The target is a gamma-glutamyl-gamma-aminobutyrate hydrolase family protein from a Planctomycetota bacterium.

Target sequence: MKPRIGITSNLTVLDGRLRAHLAAAYLDAVAAAGGTPIILAPPPDPADAPAALDAVAALIPSGGADVDPQLWGEAPHPKTSILDPRRQRWDLRLIAEADARRMPVLGICLGCQEMAVARGGRLIQHVPDEPGARPHHGGDAHPRITHPVAIERGSLLARIVGAENLDVNSSHHQAAREPGRSMCVVARSPDGIIEAIEDPSPGRFFLGVQWHPEDIADQLRHRALFEALVRAAAGTRT

Starting nanobody, numbered sequentially along its chain: QVQLQESGGGLVQPGGSLRLSCAASGTIGSIDFMGWYRQAPGKERELVASILSNGITRYAESVEGRFTISRDNVKNTLYLQMNSLKPEDTAMYYCRDLLENSWGQGTQVTVSS

The two are predicted to dock like this:
């Protein structure tokens, strides 16, 4: 049986209604990698997080808006657009519970940032304010841009993608400033912005990437992220 | 909605200790992302300690090493153990859910020689 891969969803107002939704690219990337995608939409009560994780063998915290900076003691930057509290509490509960179980986790974009915060890290609230910052998103007409990242030799990320340099698609205005307790920075853009973090503990699959591999999973090295997660999930048997 | 009730404040001499409690009622498990704040007369409220769902804590530099935040999920209660108290720790202390705008009424801590 294919391992079940949990993917967190957005919760935003669309067409005047609060909707749980998720870009299909996440589902497609997981299915192509040999997993069964399961959407873990945020319920009213986050106490359901352990039961939700009982249904899956791995977790993908997905993209979205911004984490509340009060979690690391900062006031919101004017450009910060804070997540719906229901989604934010759900994501962080799921990540914490998955981490306690040593469940494989691949955080994507917001999910990478949430993994840092869950481990006690901090975020850059608006990357354009950083000295020497380069664009990490396009304008409204072309929201994604491509830029390289340098990947740390010997990291789990380097072993998965088979390279120490990789071109990535980028669409974010925030990023990790501190990766969190027992986390290592394993990729950076040329302007020094953190693009990937991981727990370096042997055998641990706890990896966050700041780009959107789900949108370029037709490329072998980006597909490899989902394939590695699915392989790790199969090893944990659920 | 979560209701928060602080207790354990009082008058103490410099170098003394106090343990604050924050009883949360309402939604079970709602103390996942909690903080202790303090407000001295004429100053803004400041975060002094926080605790995340997985037990990771953060402290203001002025209290690190002296204060310890902890939580009992069975009792739905947040604690702040305050050791080696100084006059500058004199303030009204509040507990708060970091992800919601919920405040307790506060408990006064007064450190005087």
């Amino acid at each position: 049986m294919k391992p079940r891969i949990g993917i967190t969803s957005n919760l935003t107002v669309l067409d005047g209604r609060l909707r749980a939704h998720l870009a299909a690219a996440y589902l497609d990337a997981v299915a192509a990698a040999g997993g069964t995608p399961i959407i873990l939409a945020p319920p009213p009560d986050p106490a359901d997080a352990p039961a939700a994780l009982d249904a899956v063998a791995a977790l993908i915290p997905s993209g979205g808006a911004d984490v509340d900076p009060q979690l690391w003691g900062e006031a919101p930057h004017p450009k910060t657009s804070i997540l719906d509290p229901r989604r934010q509490r759900w994501d962080l509960r799921l990540i914490a519970e998955a981490d306690a179980r040593r469940m494989p986790v691949l955080g994507i974009c917001l999910g990478c940032q949430e993994m840092a915060v869950a481990r006690g890290g901090r975020l850059i609230q608006h990357v354009p304010d950083e000295p020497g910052a380069r664009p990490h998103h396009g304008g409204d007409a072309h929201p994604r841009i491509t830029h390289p990242v340098a990947i740390e030799r010997g990291s789990l990320l380097a072993r998965i993608v088979g390279a120490e340099n990789l071109d990535v698609n980028s669409s974010h205005h925030q990023a990790a400033r501190e990766p969190g307790r027992s986390m290592c920075v394993v990729a950076r853009s040329p302007d020094g912005i953190i693009e990937a973090i991981e727990d370096p503990s042997p055998g641990r699959f706890f990896l966050g990437v700041q780009w959107h591999p789900e949108d370029i999973a037709d490329q072998l090295r980006h597909r490899a992220l989902f394939e590695a997660l699915v392989r790790a999930a199969a090893g944990t048997r659920t | 909605q979560v209701q928060l009730q602080e207790s354990g404040g009082g008058l103490v001499q410099p170098g003394g200790s106090l343990r604050l409690s924050c009883a949360a009622s309402g939604t079970i498990g709602s103390i996942d992302f909690m903080g202790w704040y303090r407000q001295a007369p004429g100053k803004e409220r400041e975060l002094v300690a926080s605790i995340l769902s997985n037990g990771i804590t953060r402290y203001a530099e002025s209290v690190e090493g002296r204060f310890t935040i902890s939580r009992d999920n069975v009792k739905n209660t947040l604690y702040l153990q305050m050791n080696s108290l100084k006059p500058e720790d004199t303030a009204m202390y509040y507990c708060r859910d970091l992800l919601e705008n919920s405040w307790g009424q506060g408990t006064q801590v007064t450190v005087s020689s």

All structures and binding effects here are computed predictions, not experimental measurements.

The first mutant changes Ser50 to Arg in CDR2 and Leu99 to Trp in CDR3. Ser50 only grazes target Leu71, while Leu99 rests against target Leu71, Gln88 and Arg89. When it comes to this pair, predicted binding gets much worse, and we keep the starting design. No reliable pose emerges. Both new side chains are bulkier and may crowd the area around target Leu71, but neither can be blamed alone.

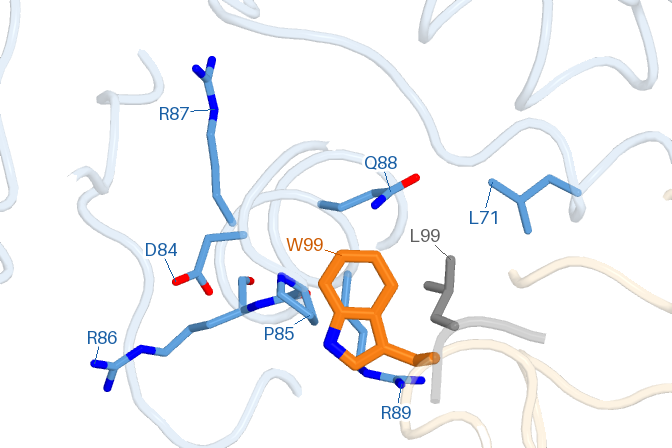
Leu99 to Trp, laid onto the earlier pose, with the old side chain in gray, the new one in orange and target residues including Leu71, Gln88 and Arg89 in blue. Each close-up shows one of several predicted models, with close polar atoms joined by dashes; only those that persist from model to model count as bonds in the text.

Next, Leu99 to Ile alters that same CDR3 contact with target Leu71, Gln88 and Arg89. Under this mutation, the predicted affinity rises sharply, making this the best design so far. Ile99 lies against target Pro85 and Arg89. It is as large and hydrophobic as leucine but branches nearer the backbone, a shape that presumably fits this helical surface better.

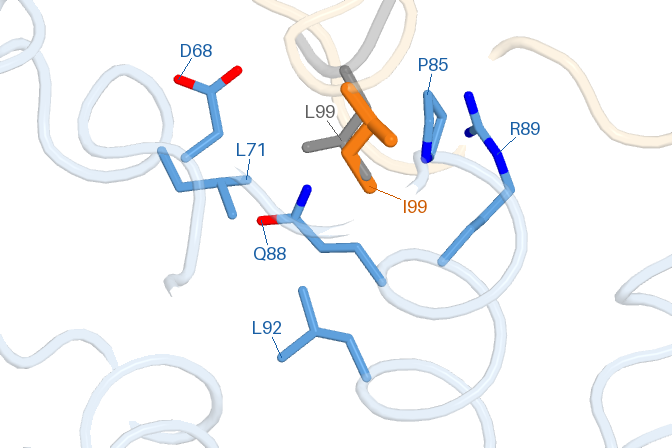
Leu99 to Ile, with target Leu71, Pro85, Gln88 and Arg89.

On top of that come Ser50 to Ile and, in CDR3, Leu98 to Ile. Both old residues meet target Leu71, the serine only faintly. The modelled complex holds together more tightly than that of the best design so far, and both mutations are kept. Ile98 contacts target Gln70 as well as Leu71, while Ile50 merely brushes those two and Gly73. Elsewhere, binder Asp32 gains a backbone hydrogen bond to target Arg89, though packing is lost from binder Asp32 and Phe33 to target Arg93, and from binder Arg96 to target Gln70. A better fit around target Leu71 is plausible, but either mutation could be responsible.

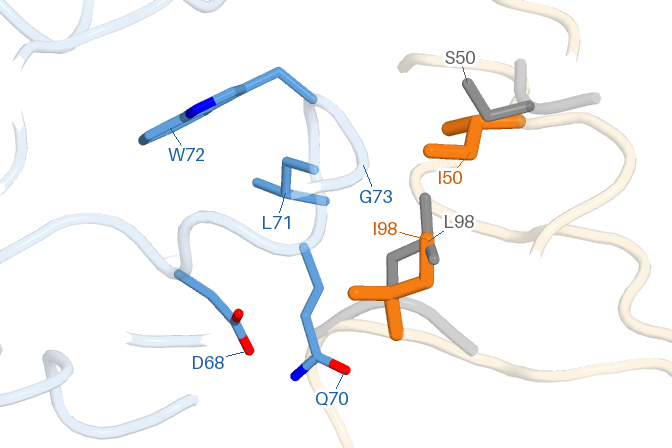
Ser50 to Ile and Leu98 to Ile, with target Gln70, Leu71 and Gly73.

In CDR1, Asp32 to Tyr is paired with Phe33 to Tyr. Besides its backbone hydrogen bond, Asp32 forms salt bridges with target Arg89 and Arg93, and Phe33 sits on target Leu71 and Leu92. With the two tyrosines, computed binding gets far worse, so they are dropped. The nanobody cannot be placed with confidence. Removing a complementary charge and bringing a hydroxyl toward two leucines could both be costly.

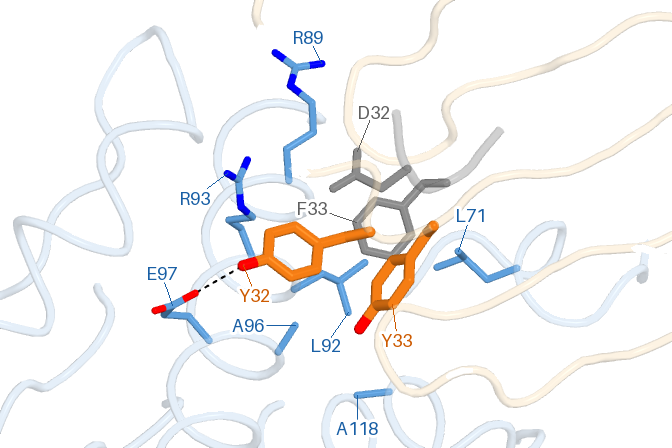
Asp32 to Tyr and Phe33 to Tyr, with target Leu71, Arg89, Leu92 and Arg93.

Ser30 to Arg changes a CDR1 residue that just reaches target Arg93. Under this substitution, the expected affinity hardly moves, and serine stays. Arg30 lies along target Arg93 and makes a backbone hydrogen bond to it, but repulsion between the two positive charges may cancel that gain.

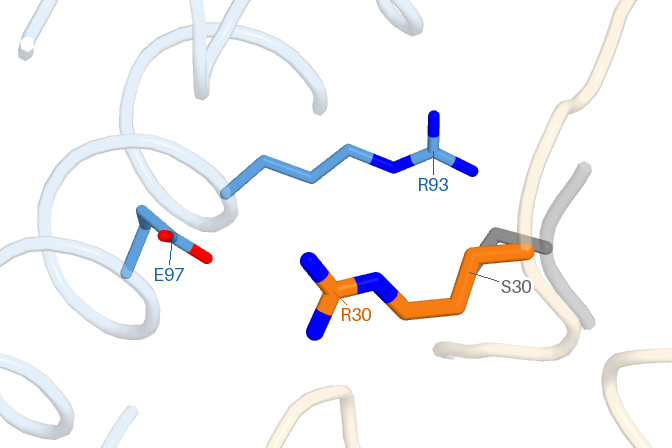
Ser30 to Arg, with target Arg93 and Glu97.

Phe33 to Trp enlarges the CDR1 ring that covers target Leu71 and Leu92. This mutant is predicted to bind far less tightly than the best design so far and is set aside. There is no dependable pose to inspect, but I suspect the space by the leucines accommodates a phenyl ring more easily than an indole.

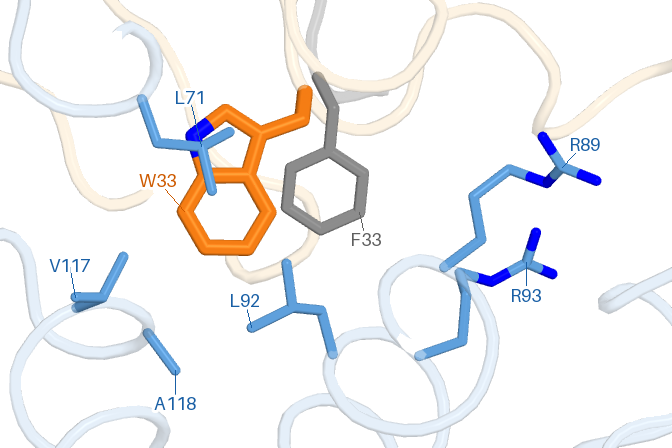
Phe33 to Trp, with target Leu71, Arg89 and Leu92.

In CDR3, Arg96 to Tyr replaces a residue that hydrogen bonds to target Gln70. Here, predicted binding gets much worse, so arginine remains. The mutant's placement is uncertain. Tyrosine can donate a hydrogen bond too, but its rigid ring may not deliver the donor where the flexible arginine does.

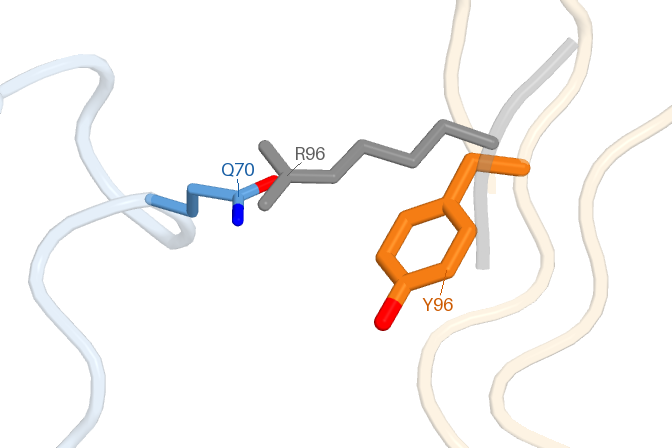
Binder Arg96 to Tyr, with target Gln70.

Ile98 to Thr changes the CDR3 side chain lying against target Gln70 and Leu71. Under this mutation, the modelled affinity falls steeply, and we retain isoleucine. Thr98 touches the same two residues, so the contacts alone do not explain the drop. Threonine keeps the branching but is smaller and more polar, which suggests that burying nonpolar surface matters here.

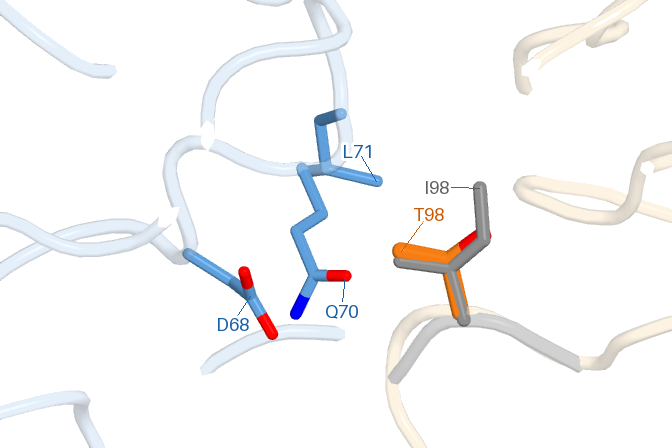
Ile98 to Thr, with target Asp68, Gln70 and Leu71.

Asp32 to Tyr now appears alone, replacing the CDR1 partner of target Arg89 and Arg93. The computed complex is much weaker than that of the best design so far, and aspartate stays. Tyr32 leans on target Pro46 and Arg93, but the salt bridges and backbone hydrogen bond are gone. Binder Asp97 also loses its salt bridge to target Arg89, while binder Ile99 picks up target Leu71. The new packing apparently cannot pay for the lost charge pairing.

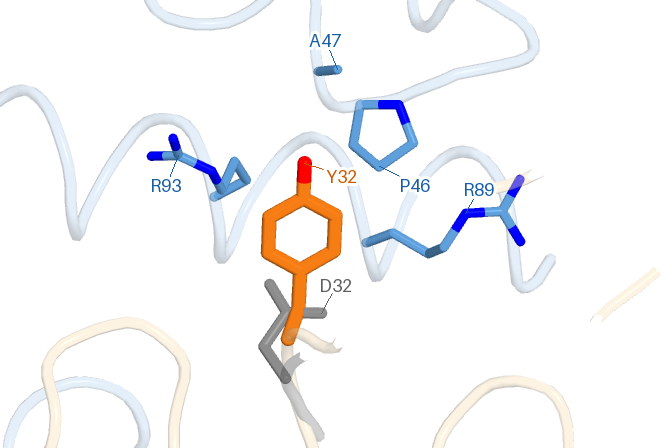
Asp32 to Tyr, with target Pro46, Arg89 and Arg93.

The next mutant combines Ser30 to Arg with Asp32 to Tyr, where the serine skims target Arg93 and the aspartate pairs with target Arg89 and Arg93. As for this combination, expected binding gets far worse, and neither mutation is adopted. No trustworthy pose results. The tyrosine alone was already damaging, and a positive charge beside the target's arginines seems unlikely to compensate.

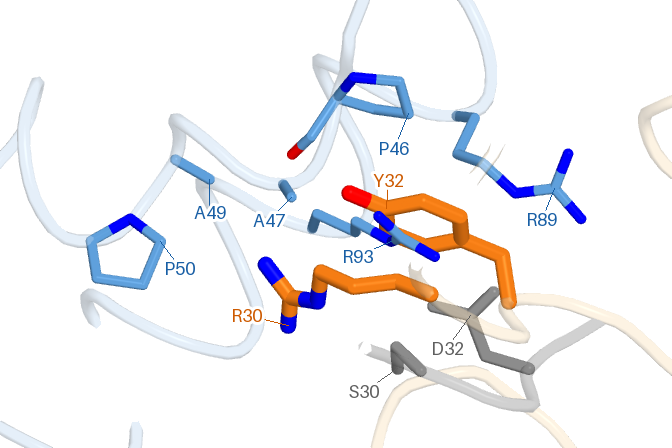
Ser30 to Arg and Asp32 to Tyr, laid onto the earlier pose, with target Pro46, Arg89 and Arg93.

Arg58 to Gly takes us to CDR2. Arg58 hydrogen bonds to the backbone of target Gly120 and lies against target Trp72 and Arg122, close to the latter's like charge. With glycine, the predicted affinity drops a long way, so Arg58 is retained. The binding geometry becomes uncertain. Any relief of repulsion is probably outweighed by losing the packing and hydrogen bond, and glycine may loosen the backbone too.

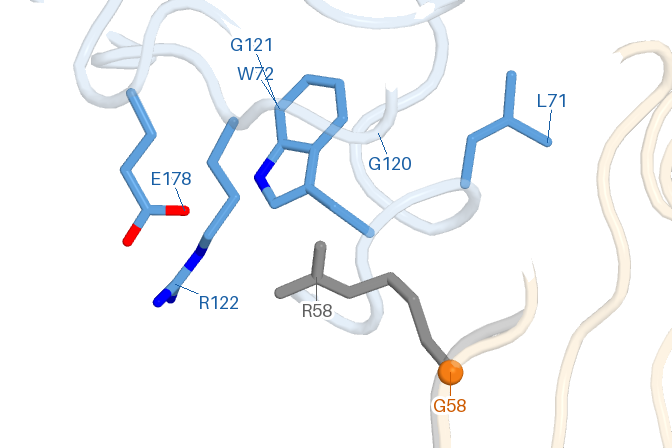
Arg58 to Gly, laid onto the earlier pose, with target Trp72, Gly120 and Arg122.

Also in CDR2, Ser53 to Leu changes a residue in glancing contact with target Arg93 and Ala96. This mutant is modelled to bind more tightly than the best design so far and takes its place. Leu53 settles against both residues. Its neighbor Asn54 switches its hydrogen bond from the backbone of target Ala118 to that of target Ala96, and packs there too. Leucine probably helps by covering the alanine's methyl group and the arginine's aliphatic stem.

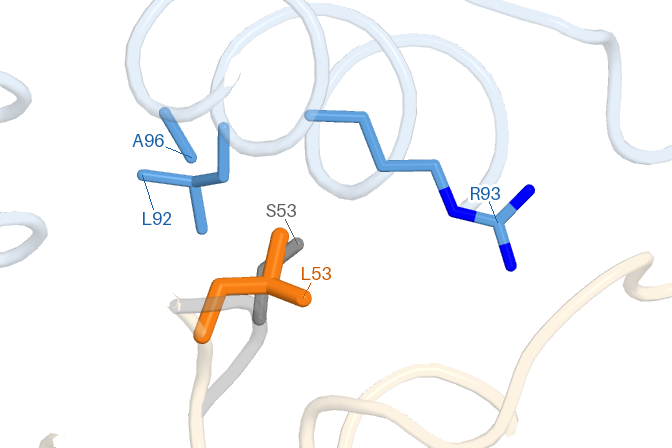
Ser53 to Leu, with target Leu92, Arg93 and Ala96.

In this background, Ser30 to Gln replaces a serine that now hydrogen bonds to target Arg93. When it comes to glutamine, predicted binding stays about where it was, and serine is kept. Gln30 rests on target Arg93 and makes a backbone hydrogen bond to it. Since arginine also made little difference, extra contact from this position may simply be worth little, whatever the charge.

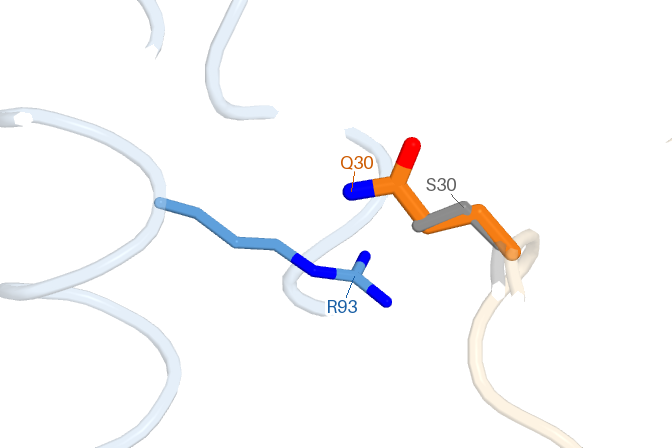
Ser30 to Gln, with target Arg93.

Ile99 to Pro comes together with Glu100 to Tyr in CDR3. Ile99 by now contacts target Pro85, Gln88 and Arg89, while binder Glu100 only brushes target Pro85 and Arg89. Under these mutations, the computed affinity moves sharply downward, and both are discarded. No convincing pose is found. Proline may distort the loop, and losing an acid near target Arg89 may hurt, but the effects cannot be separated.

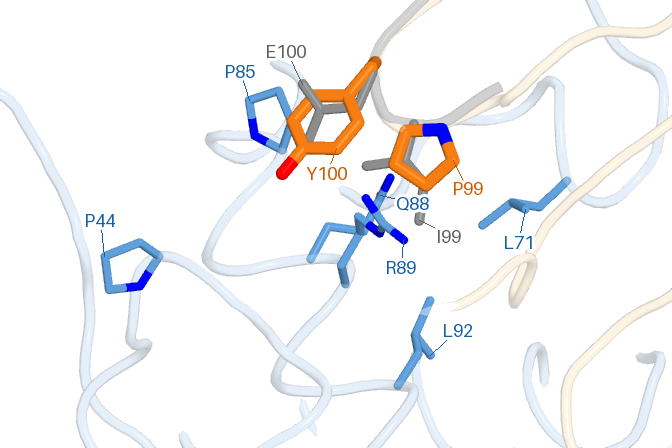
Ile99 to Pro and Glu100 to Tyr, with target Pro85, Gln88 and Arg89.

The best design overall carries Ser50 to Ile, Ser53 to Leu, Leu98 to Ile and Leu99 to Ile. It is predicted to bind far better than the starting nanobody, with a confidently modelled interface.

Final sequence: QVQLQESGGGLVQPGGSLRLSCAASGTIGSIDFMGWYRQAPGKERELVAIILLNGITRYAESVEGRFTISRDNVKNTLYLQMNSLKPEDTAMYYCRDIIENSWGQGTQVTVSS

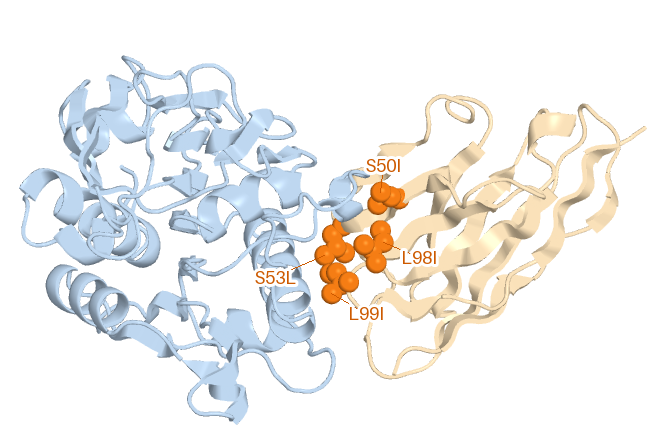
The whole final complex, with the target in pale blue, the binder in pale orange and the side chains that differ from the start as orange spheres.

The predictions favor a binder that meets this target's helical arginines with acids: Asp32 against target Arg89 and Arg93, and Asp97 against target Arg89. Around these they favor moderately sized hydrophobic side chains, with Phe33 on target Leu71 and Leu92, Ile98 on target Gln70 and Leu71, Ile99 on target Pro85, Gln88 and Arg89, and Leu53 on target Arg93 and Ala96. Binder Ile50 is compatible with this arrangement, though its own contribution is unresolved. Long hydrogen bond donors are preferred at binder Arg58 and Arg96, which reach the target's Gly120 backbone and Gln70 respectively, while binder position 30 accepts serine, arginine or glutamine about equally.

The models disfavor trading binder Asp32 or Arg96 for tyrosine, enlarging Phe33 to tryptophan, putting polar threonine at position 98 or removing the Arg58 side chain. Arg50 with Trp99, and Pro99 with Tyr100, are also predicted to be poor choices for the binder, though that evidence applies only to the pairs.